The target was a bacterial cupin domain-containing protein.

Target sequence: MLSRRGFAGCALCAAVGLVATNVQAQTGGVTRTMLGTSDYPGNGKVSILMTVEIPPNAVIARHTHPGVESSVVMEGEVMLELDGQPARTYKAGEGFQVPPGVPHSGRGGPAASKLAATYIVEKDKPLASPA

Starting binder: QDEPEFELLREAARKYDNTLIKASFRAYRKAREAGKPQEDIDFYRELVLMFFKGYRPREFAEFERELAERRRRAQ

Predicted complex (target, then binder):
């Protein structure tokens, strides 16, 4: 943001801890909310449950996970592009899995979309990495 | 750019015994040091914030108040 005066005193600074996720998370506008995690003692993995809210036509940039993603479309639709596969659109009630380390990207449909996403990933790596 | 936020998140990653917070912060720091595109840096920063808030919601609220105060003093 350009103006220190406007930015420093804006509602974004006063928002309920979502200021950083609101404006900055909207680099593609996608909002991720962690709902829970469970450790797998002794195996170095963690299970993470979250929702992913995708504004109309927003793009989820190409990335990887250090483990499996399993996701279900709760509302709207998402077009998933998974390396080695043709692009496919998943609608509400449908789901998909992304294998460990496989680059993928997504695009929301013309209405707002929401996913329920579960990850089983290595604990000592970031959940996602740009590809 | 946002030095007060980075410093506070570094402190949180050091202080709290949580591998997801620490791993996310490590990626965030490395992306900053490597001069990665801001989009990539922001992606890792959001992971730190998400896990910090999820695991330590009370402390996250304190972090937000402290950050707001530091930003006000930097004006």
């Amino acid at each position: 943001m350009l103006s220190r005066r406007g930015f420093a005193g804006c509602a974004l600074c006063a928002a309920v801890g979502l200021v950083a996720t609101n404006v900055q998370a909207q680099t593609g506008g996608v909002t991720r909310t962690m709902l829970g995690t469970s450790d797998y003692p002794g195996n170095g993995k963690v299970s993470i449950l979250m929702t992913v809210e995708i504004p109309p036509n927003a793009v989820i940039a190409r990335h990887t996970h250090p483990g499996v993603e399993s996701s279900v479309v709760m509302e709207g639709e998402v077009m998933l592009e998974l390396d080695g596969q043709p692009a496919r659109t998943y609608k509400a009630g449908e789901g998909f899995q992304v294998p460990p380390g496989v680059p993928h990207s997504g695009r929301g449909g013309p209405a707002a979309s929401k996913l329920a996403a579960t990850y089983i990933v290595e604990k000592d790596k970031p959940l996602a990495s740009p590809a | 750019q946002d030095e007060p936020e980075f410093e506070l998140l570094r402190e949180a990653a050091r202080k709290y015994d949580n591998t997801l917070i620490k791993a996310s912060f490590r990626a965030y720091r490395k992306a900053r040091e490597a001069g990665k595109p801001q989009e990539d840096i922001d992606f890792y920063r959001e992971l730190v914030l998400m896990f910090f808030k999820g695991y330590r919601p009370r402390e996250f609220a304190e972090f937000e108040r402290e950050l707001a105060e530091r930003r006000r003093r930097a004006q």

Every structure described here, and every gain, loss or lack of change in binding, was computed rather than measured.

## Mutant 1: D42T

The replacement D42T changed a residue in binder helix 3 that only grazed target T27. According to the model, it likely had no effect on binding. The binder shifted on the target, and T42 found no lasting partner, suggesting that the original charge had contributed little. The starting design was retained.

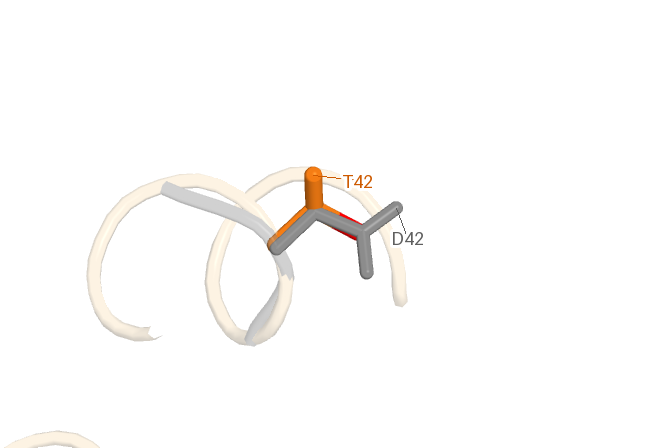
D42T, with the old binder overlaid on the new pose, the old side chain in gray and the new in orange; target residues, blue in close-ups, were too distant to draw. Here and below, any dashes link polar atoms that lie close in one sampled model; the discussion ignores those that don't recur across predictions.

## Mutant 2: L47Q

L47Q replaced a helix 3 leucine that rested against target L127. If tested, this mutant was expected to come out far ahead of the starting design. The binder repositioned, and Q47 hydrogen-bonded to the backbone of target L127 and A128 while packing against A128. Its amide probably satisfied backbone polar groups that leucine could not. L47Q was carried forward.

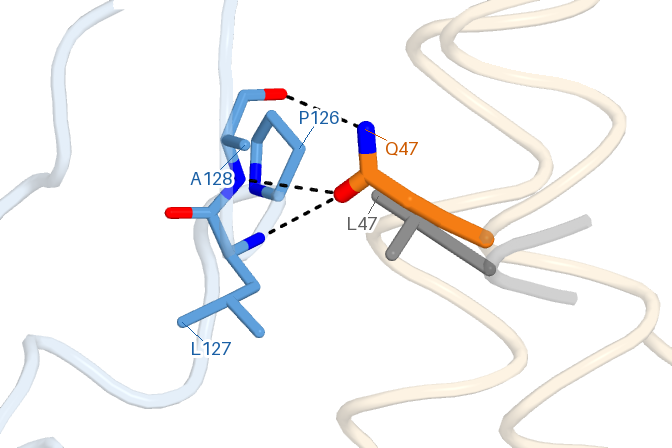
L47Q beside target P126, L127 and A128.

## Mutant 3: Q47M

Q47M exchanged that glutamine, bonded to the target backbone at L127 and A128, for methionine. This variant was predicted to be a far weaker binder than the best design so far. In a shifted pose, M47 lay against target R32 and L127 without the hydrogen bonds. Methionine has a similar reach, so the amide seemed to matter more than length. Q47 stayed.

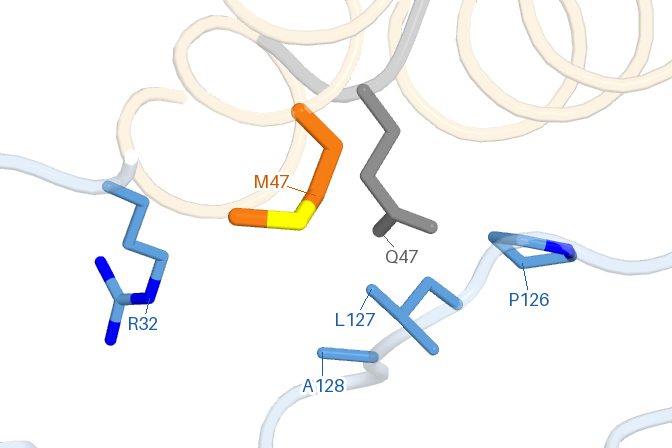
Q47M with target R32, P126, L127 and A128.

## Mutant 4: T19S

T19S trimmed a helix 2 threonine that brushed target K123 and D124. Adding it was expected to make binding no different. The pose moved, and S19 touched target K123 and hydrogen-bonded to its backbone. That bond may have done little more than replace one to water. The binder kept T19.

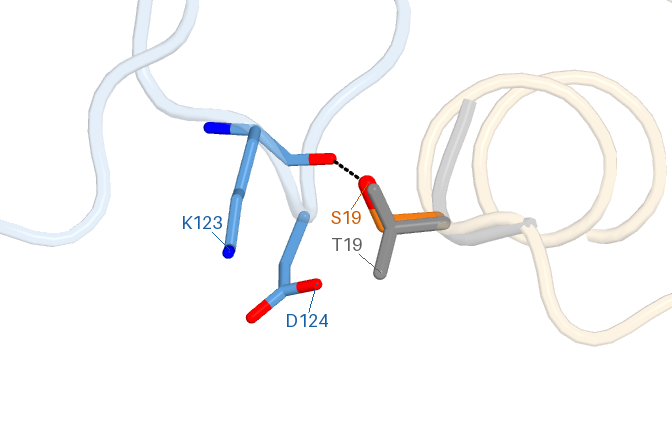
T19S near target K123 and D124.

## Mutant 5: L20Q and Y55H

L20Q and Y55H came together. Binder L20, in helix 2, had nestled against target V46 and I48, while Y55, in helix 3, had contacted target M34 and T37 and hydrogen-bonded to T37. From what the model said, the pair likely enhanced binding.

The binder settled differently: Q20 only skimmed target T37, V46 and I48, and H55 kept the tyrosine's packing partners without its hydrogen bond. These contacts did not explain the gain, and neither replacement could be credited alone. Both were carried forward.

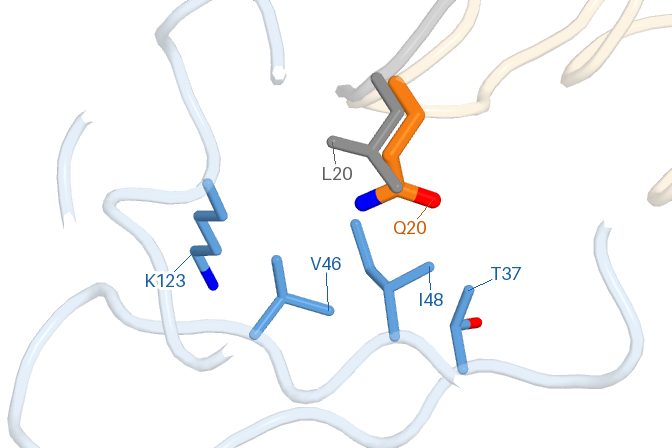
L20Q with target T37, V46, I48 and K123.

## Mutant 6: F43M

F43M replaced a helix 3 ring lying against the target loop residues H63, A128, S129 and P130. In a test, the mutant was predicted to finish ahead of the best design so far. M43 touched the same residues, so the contacts offered no clear explanation, although a flexible chain may have fitted these loops better than a rigid ring. F43M was kept.

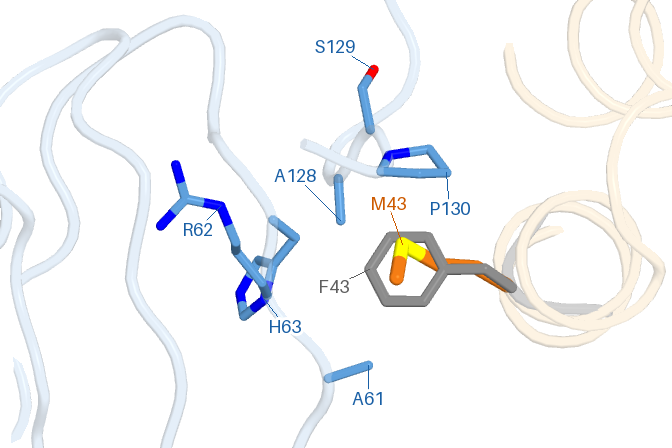
F43M, with the old binder overlaid on the new pose, among target A61, R62, H63, A128, S129 and P130.

## Mutant 7: R26A and Q47L

R26A and Q47L both changed side chains hydrogen-bonded to the target backbone: R26, in helix 2, at target D124, and Q47 at target L127 and A128. The variant was modelled as a weaker binder than the best design so far. A26 had no steady partner, and L47 merely rested against target L127 and A128. The missing hydrogen bonds were the likely cause, consistent with earlier results at position 47, but the share due to R26A was unknown. Neither replacement was kept.

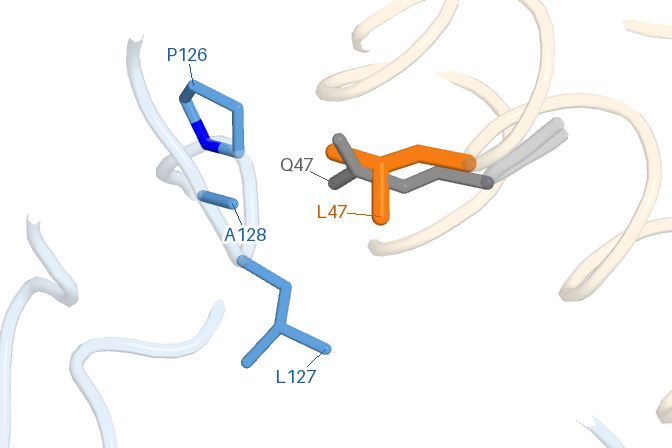
Q47L beside target P126, L127 and A128.

## Mutant 8: E64V

E64V altered a helix 4 glutamate with no persistent target contact. Adding it was predicted to leave binding unchanged. V64 only grazed target V19, probably burying too little nonpolar surface to matter. The binder retained E64.

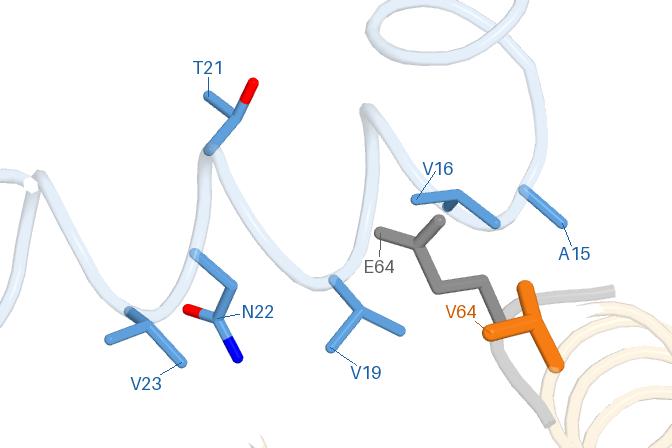
E64V with target A15, V16, V19, T21, N22 and V23.

## Mutant 9: Q20L and M43F

Q20L and M43F restored two starting residues. Q20 had lightly touched target T37, V46, I48 and K123, while M43 had lain against target H63 and A128 through P130. By the model's estimate, the pair likely diminished binding.

L20 packed against target T37, V46 and I48, and F43 kept the methionine's partners, but binder H55 lost contact with target T37. The result agreed with the preference for methionine in mutant 6, while leaving the effect of Q20L unresolved. Q20 and M43 stayed.

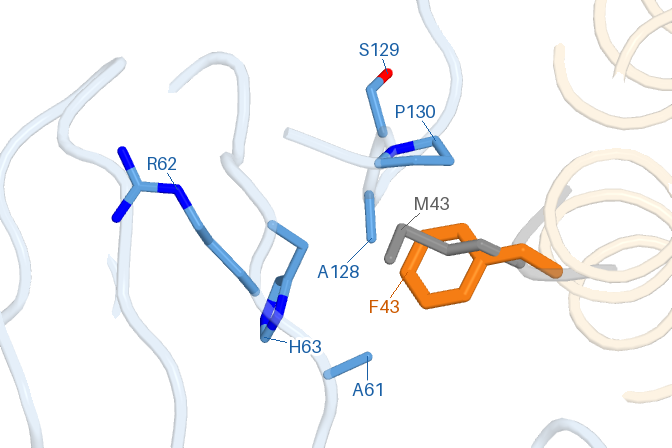
M43F among target A61, R62, H63, A128, S129 and P130.

## Mutant 10: R45L

R45L replaced a helix 3 arginine that had no stable contact with the target. If tested, it was expected to come out level with the best design so far. L45 did not engage the target either, which probably explained why losing the charge mattered so little. It was not adopted.

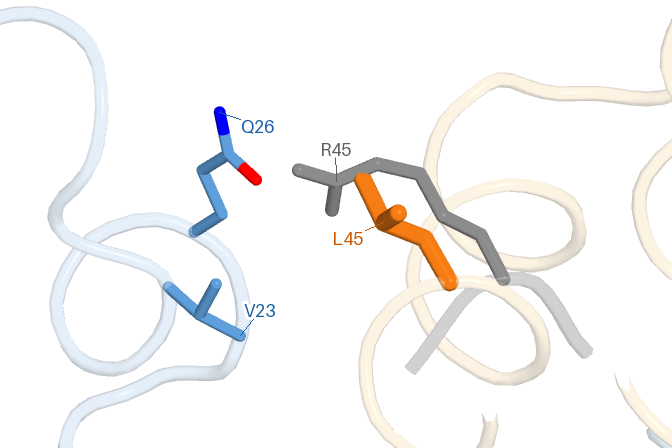
R45L with target V23 and Q26.

## Mutant 11: D40W and F51L

D40W and F51L both lay in helix 3, where D40 had touched target P130 and F51 had sat against target M34, I48 and L127. This variant was computed to be a weaker binder than the best design so far.

W40 still touched only target P130, L51 scarcely reached target M34, and binder R26 lost its hydrogen bond to the target D124 backbone. Leucine was plausibly too small to span the hydrophobic patch, although the bulky tryptophan could also have contributed. Both replacements were dropped.

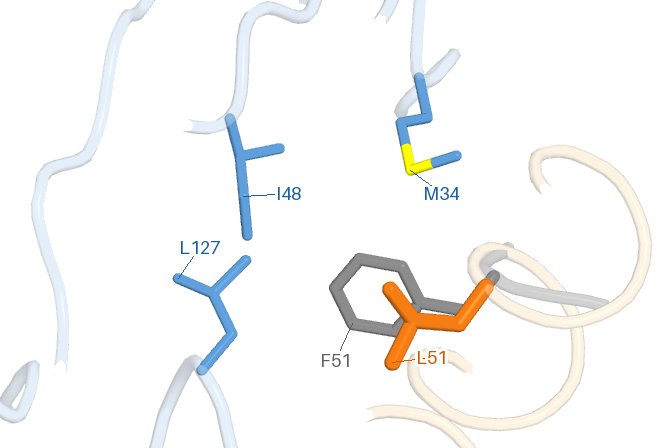
F51L with target M34, I48 and L127.

## Mutant 12: E64N

E64N put a neutral amide in place of the helix 4 glutamate, which lacked a steady target partner. Adding it was expected to make no difference to binding. N64 just brushed target N22. With valine also neutral here, the position appeared peripheral to the interface. E64 remained.

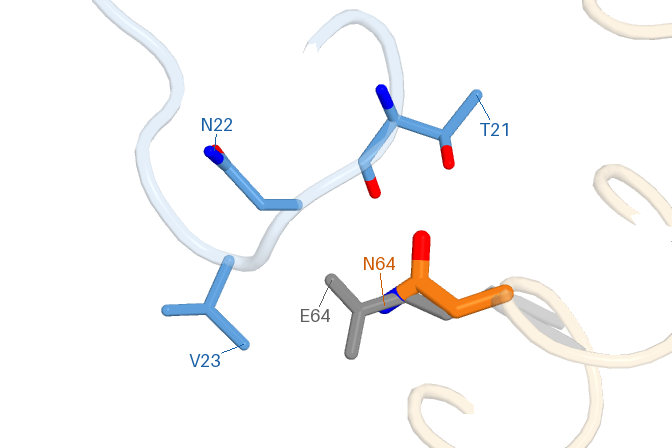
E64N near target T21, N22 and V23.

## Mutant 13: A27I and F51L

A27I enlarged a helix 2 alanine resting on target P126, and F51L replaced the ring spanning target M34, I48 and L127. The model indicated that the pair likely diminished binding greatly.

I27 still met target P126, but L51 only grazed target M34, the pose changed, and binder A23 lost contact with target K125. Both mutants containing F51L had fared worse, suggesting that the ring mattered, though that replacement was never made alone. The branched isoleucine may also have pushed helix 2 away from the target loop. Neither replacement was retained.

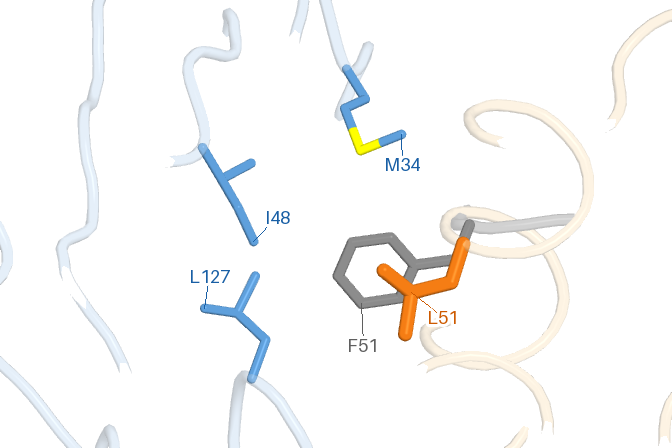
F51L in mutant 13, beside target M34, I48 and L127.

## Mutant 14: F63Y

F63Y added a hydroxyl to a helix 4 ring with no lasting target contact. A test was predicted to place it level with the best design so far. Y63 likewise made no steady contact, so the hydroxyl apparently had nothing on the target to bond with. F63 was kept.

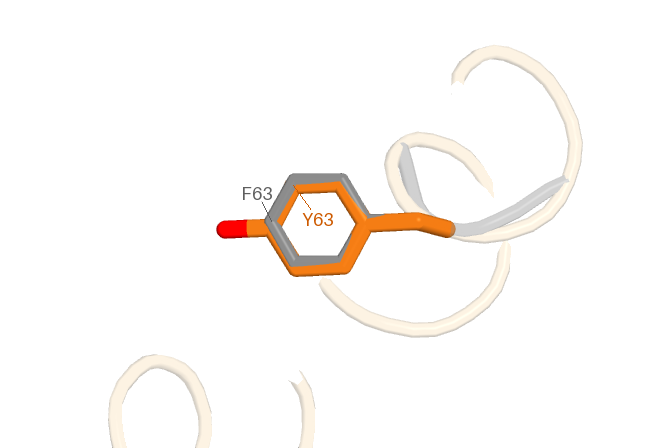
F63Y, with the old binder overlaid on the new pose and no target residue near enough to draw.

## Mutant 15: T19R and A23V

T19R and A23V enlarged neighbors on helix 2, where T19 had contacted target K123 and D124, and A23 had contacted target D124 and K125. The variant was predicted to bind no differently from the best design so far.

R19 formed salt bridges with target D39 and D124 but also lay against the positively charged target K123. V23 kept the alanine's partners and added target P126. Repulsion and the cost of stripping water from charged groups may have offset the new contacts. The pair was not carried forward.

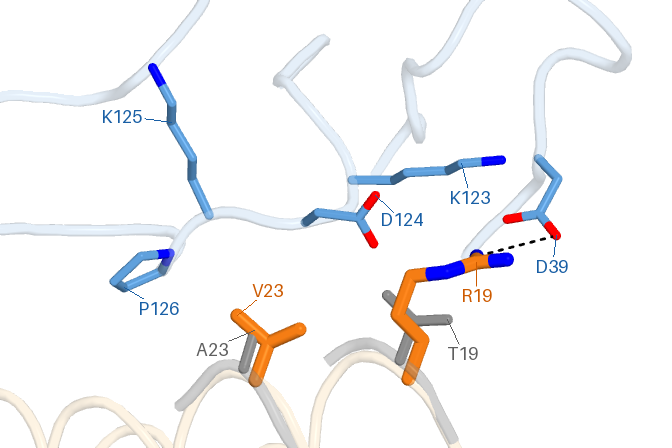
T19R and A23V with target D39, K123, D124, K125 and P126.

## Mutant 16: Y44D

Y44D replaced a helix 3 tyrosine that lay against target P126, S129 and P130 and hydrogen-bonded to S129. Adding it was expected to make binding weaker. D44 barely reached target A128 and P130, and binder M43 lost contact with target S129. Aromatic rings pack well against prolines, and the short, charged aspartate probably could not make up for that surface or the lost hydrogen bond. Y44 stayed.

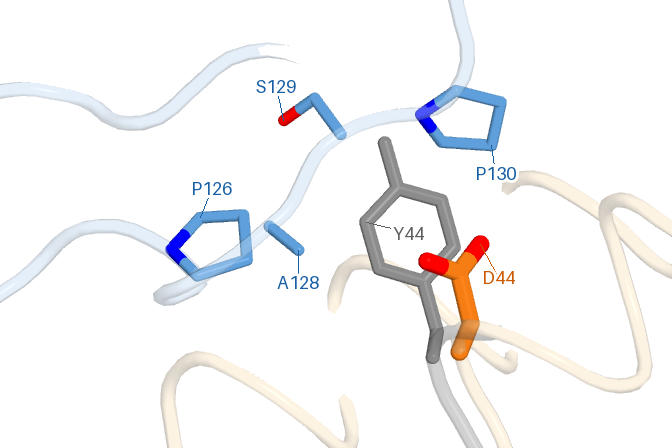
Y44D beside target P126, A128, S129 and P130.

## Mutant 17: G54M and R72S

G54M changed a helix 3 glycine that skimmed target M34, and R72S changed a helix 4 arginine with no regular target partner. According to the model, the pair likely diminished binding.

M54 pressed against target M34, L35 and G36, while S72 made no steady contact. Binder H55, however, lost its packing against target M34 and T37. The methionine may have crowded out its neighbor, though an effect of R72S could not be excluded. Neither was kept.

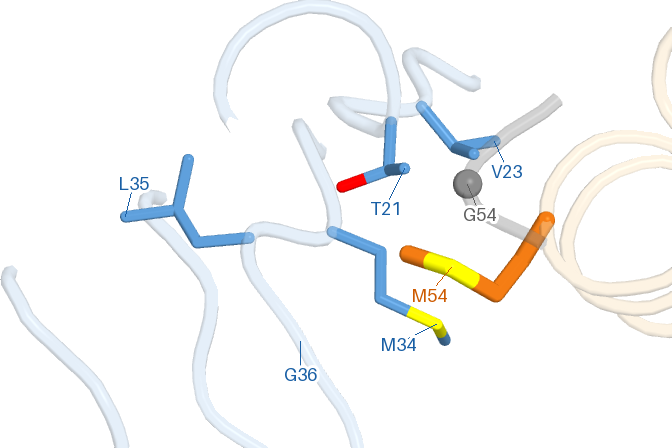
G54M with target T21, V23, M34, L35 and G36.

## The final design and the target's preferences

The best design overall was mutant 6, carrying L20Q, F43M, L47Q and Y55H. It was predicted to bind far better than the starting design, and its interface was modelled with confidence.

Final binder: QDEPEFELLREAARKYDNTQIKASFRAYRKAREAGKPQEDIDMYREQVLMFFKGHRPREFAEFERELAERRRRAQ

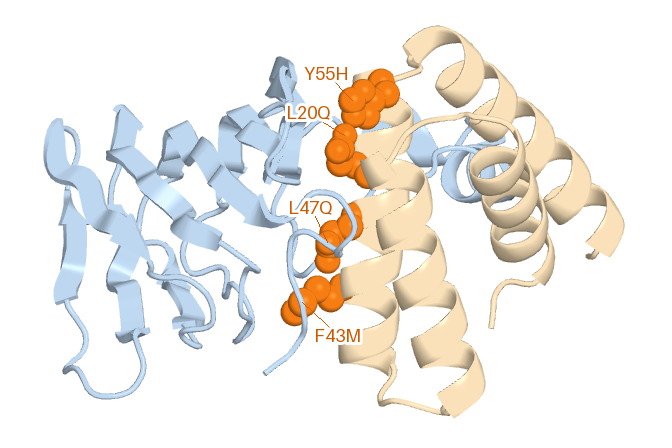
The final complex, with the target in pale blue, the binder in pale orange and side chains differing from the start as orange spheres.

The predictions favored a binder whose helices 2 and 3 gripped the target loop from K123 to P130 and covered the neighboring strands. The clearest preference was for glutamine at binder position 47, bonding to the backbone of target L127 and A128. Along the same loop, flexible methionine was favored over phenylalanine at binder position 43, and tyrosine over aspartate at 44. Binder T19, A23, R26, A27 and D40 also lined this loop. Position 19 tolerated serine, while the evidence for arginine at 26 and a small residue at 27 came only from paired replacements.

Over the strands, the predictions appeared to favor a large aromatic residue at binder position 51, against target M34 and I48 and the adjoining L127. Binder Q20 and H55 were favored as a pair, and binder M50, which touched target R32 and M50, was never varied.

The predictions argued against nonpolar side chains at binder position 47 and a short acid at 44, and more tentatively against shrinking 51 or adding bulk at 27 or 54. Replacements at 42, 45, 63 and 64, which scarcely met the target, offered no predicted gain.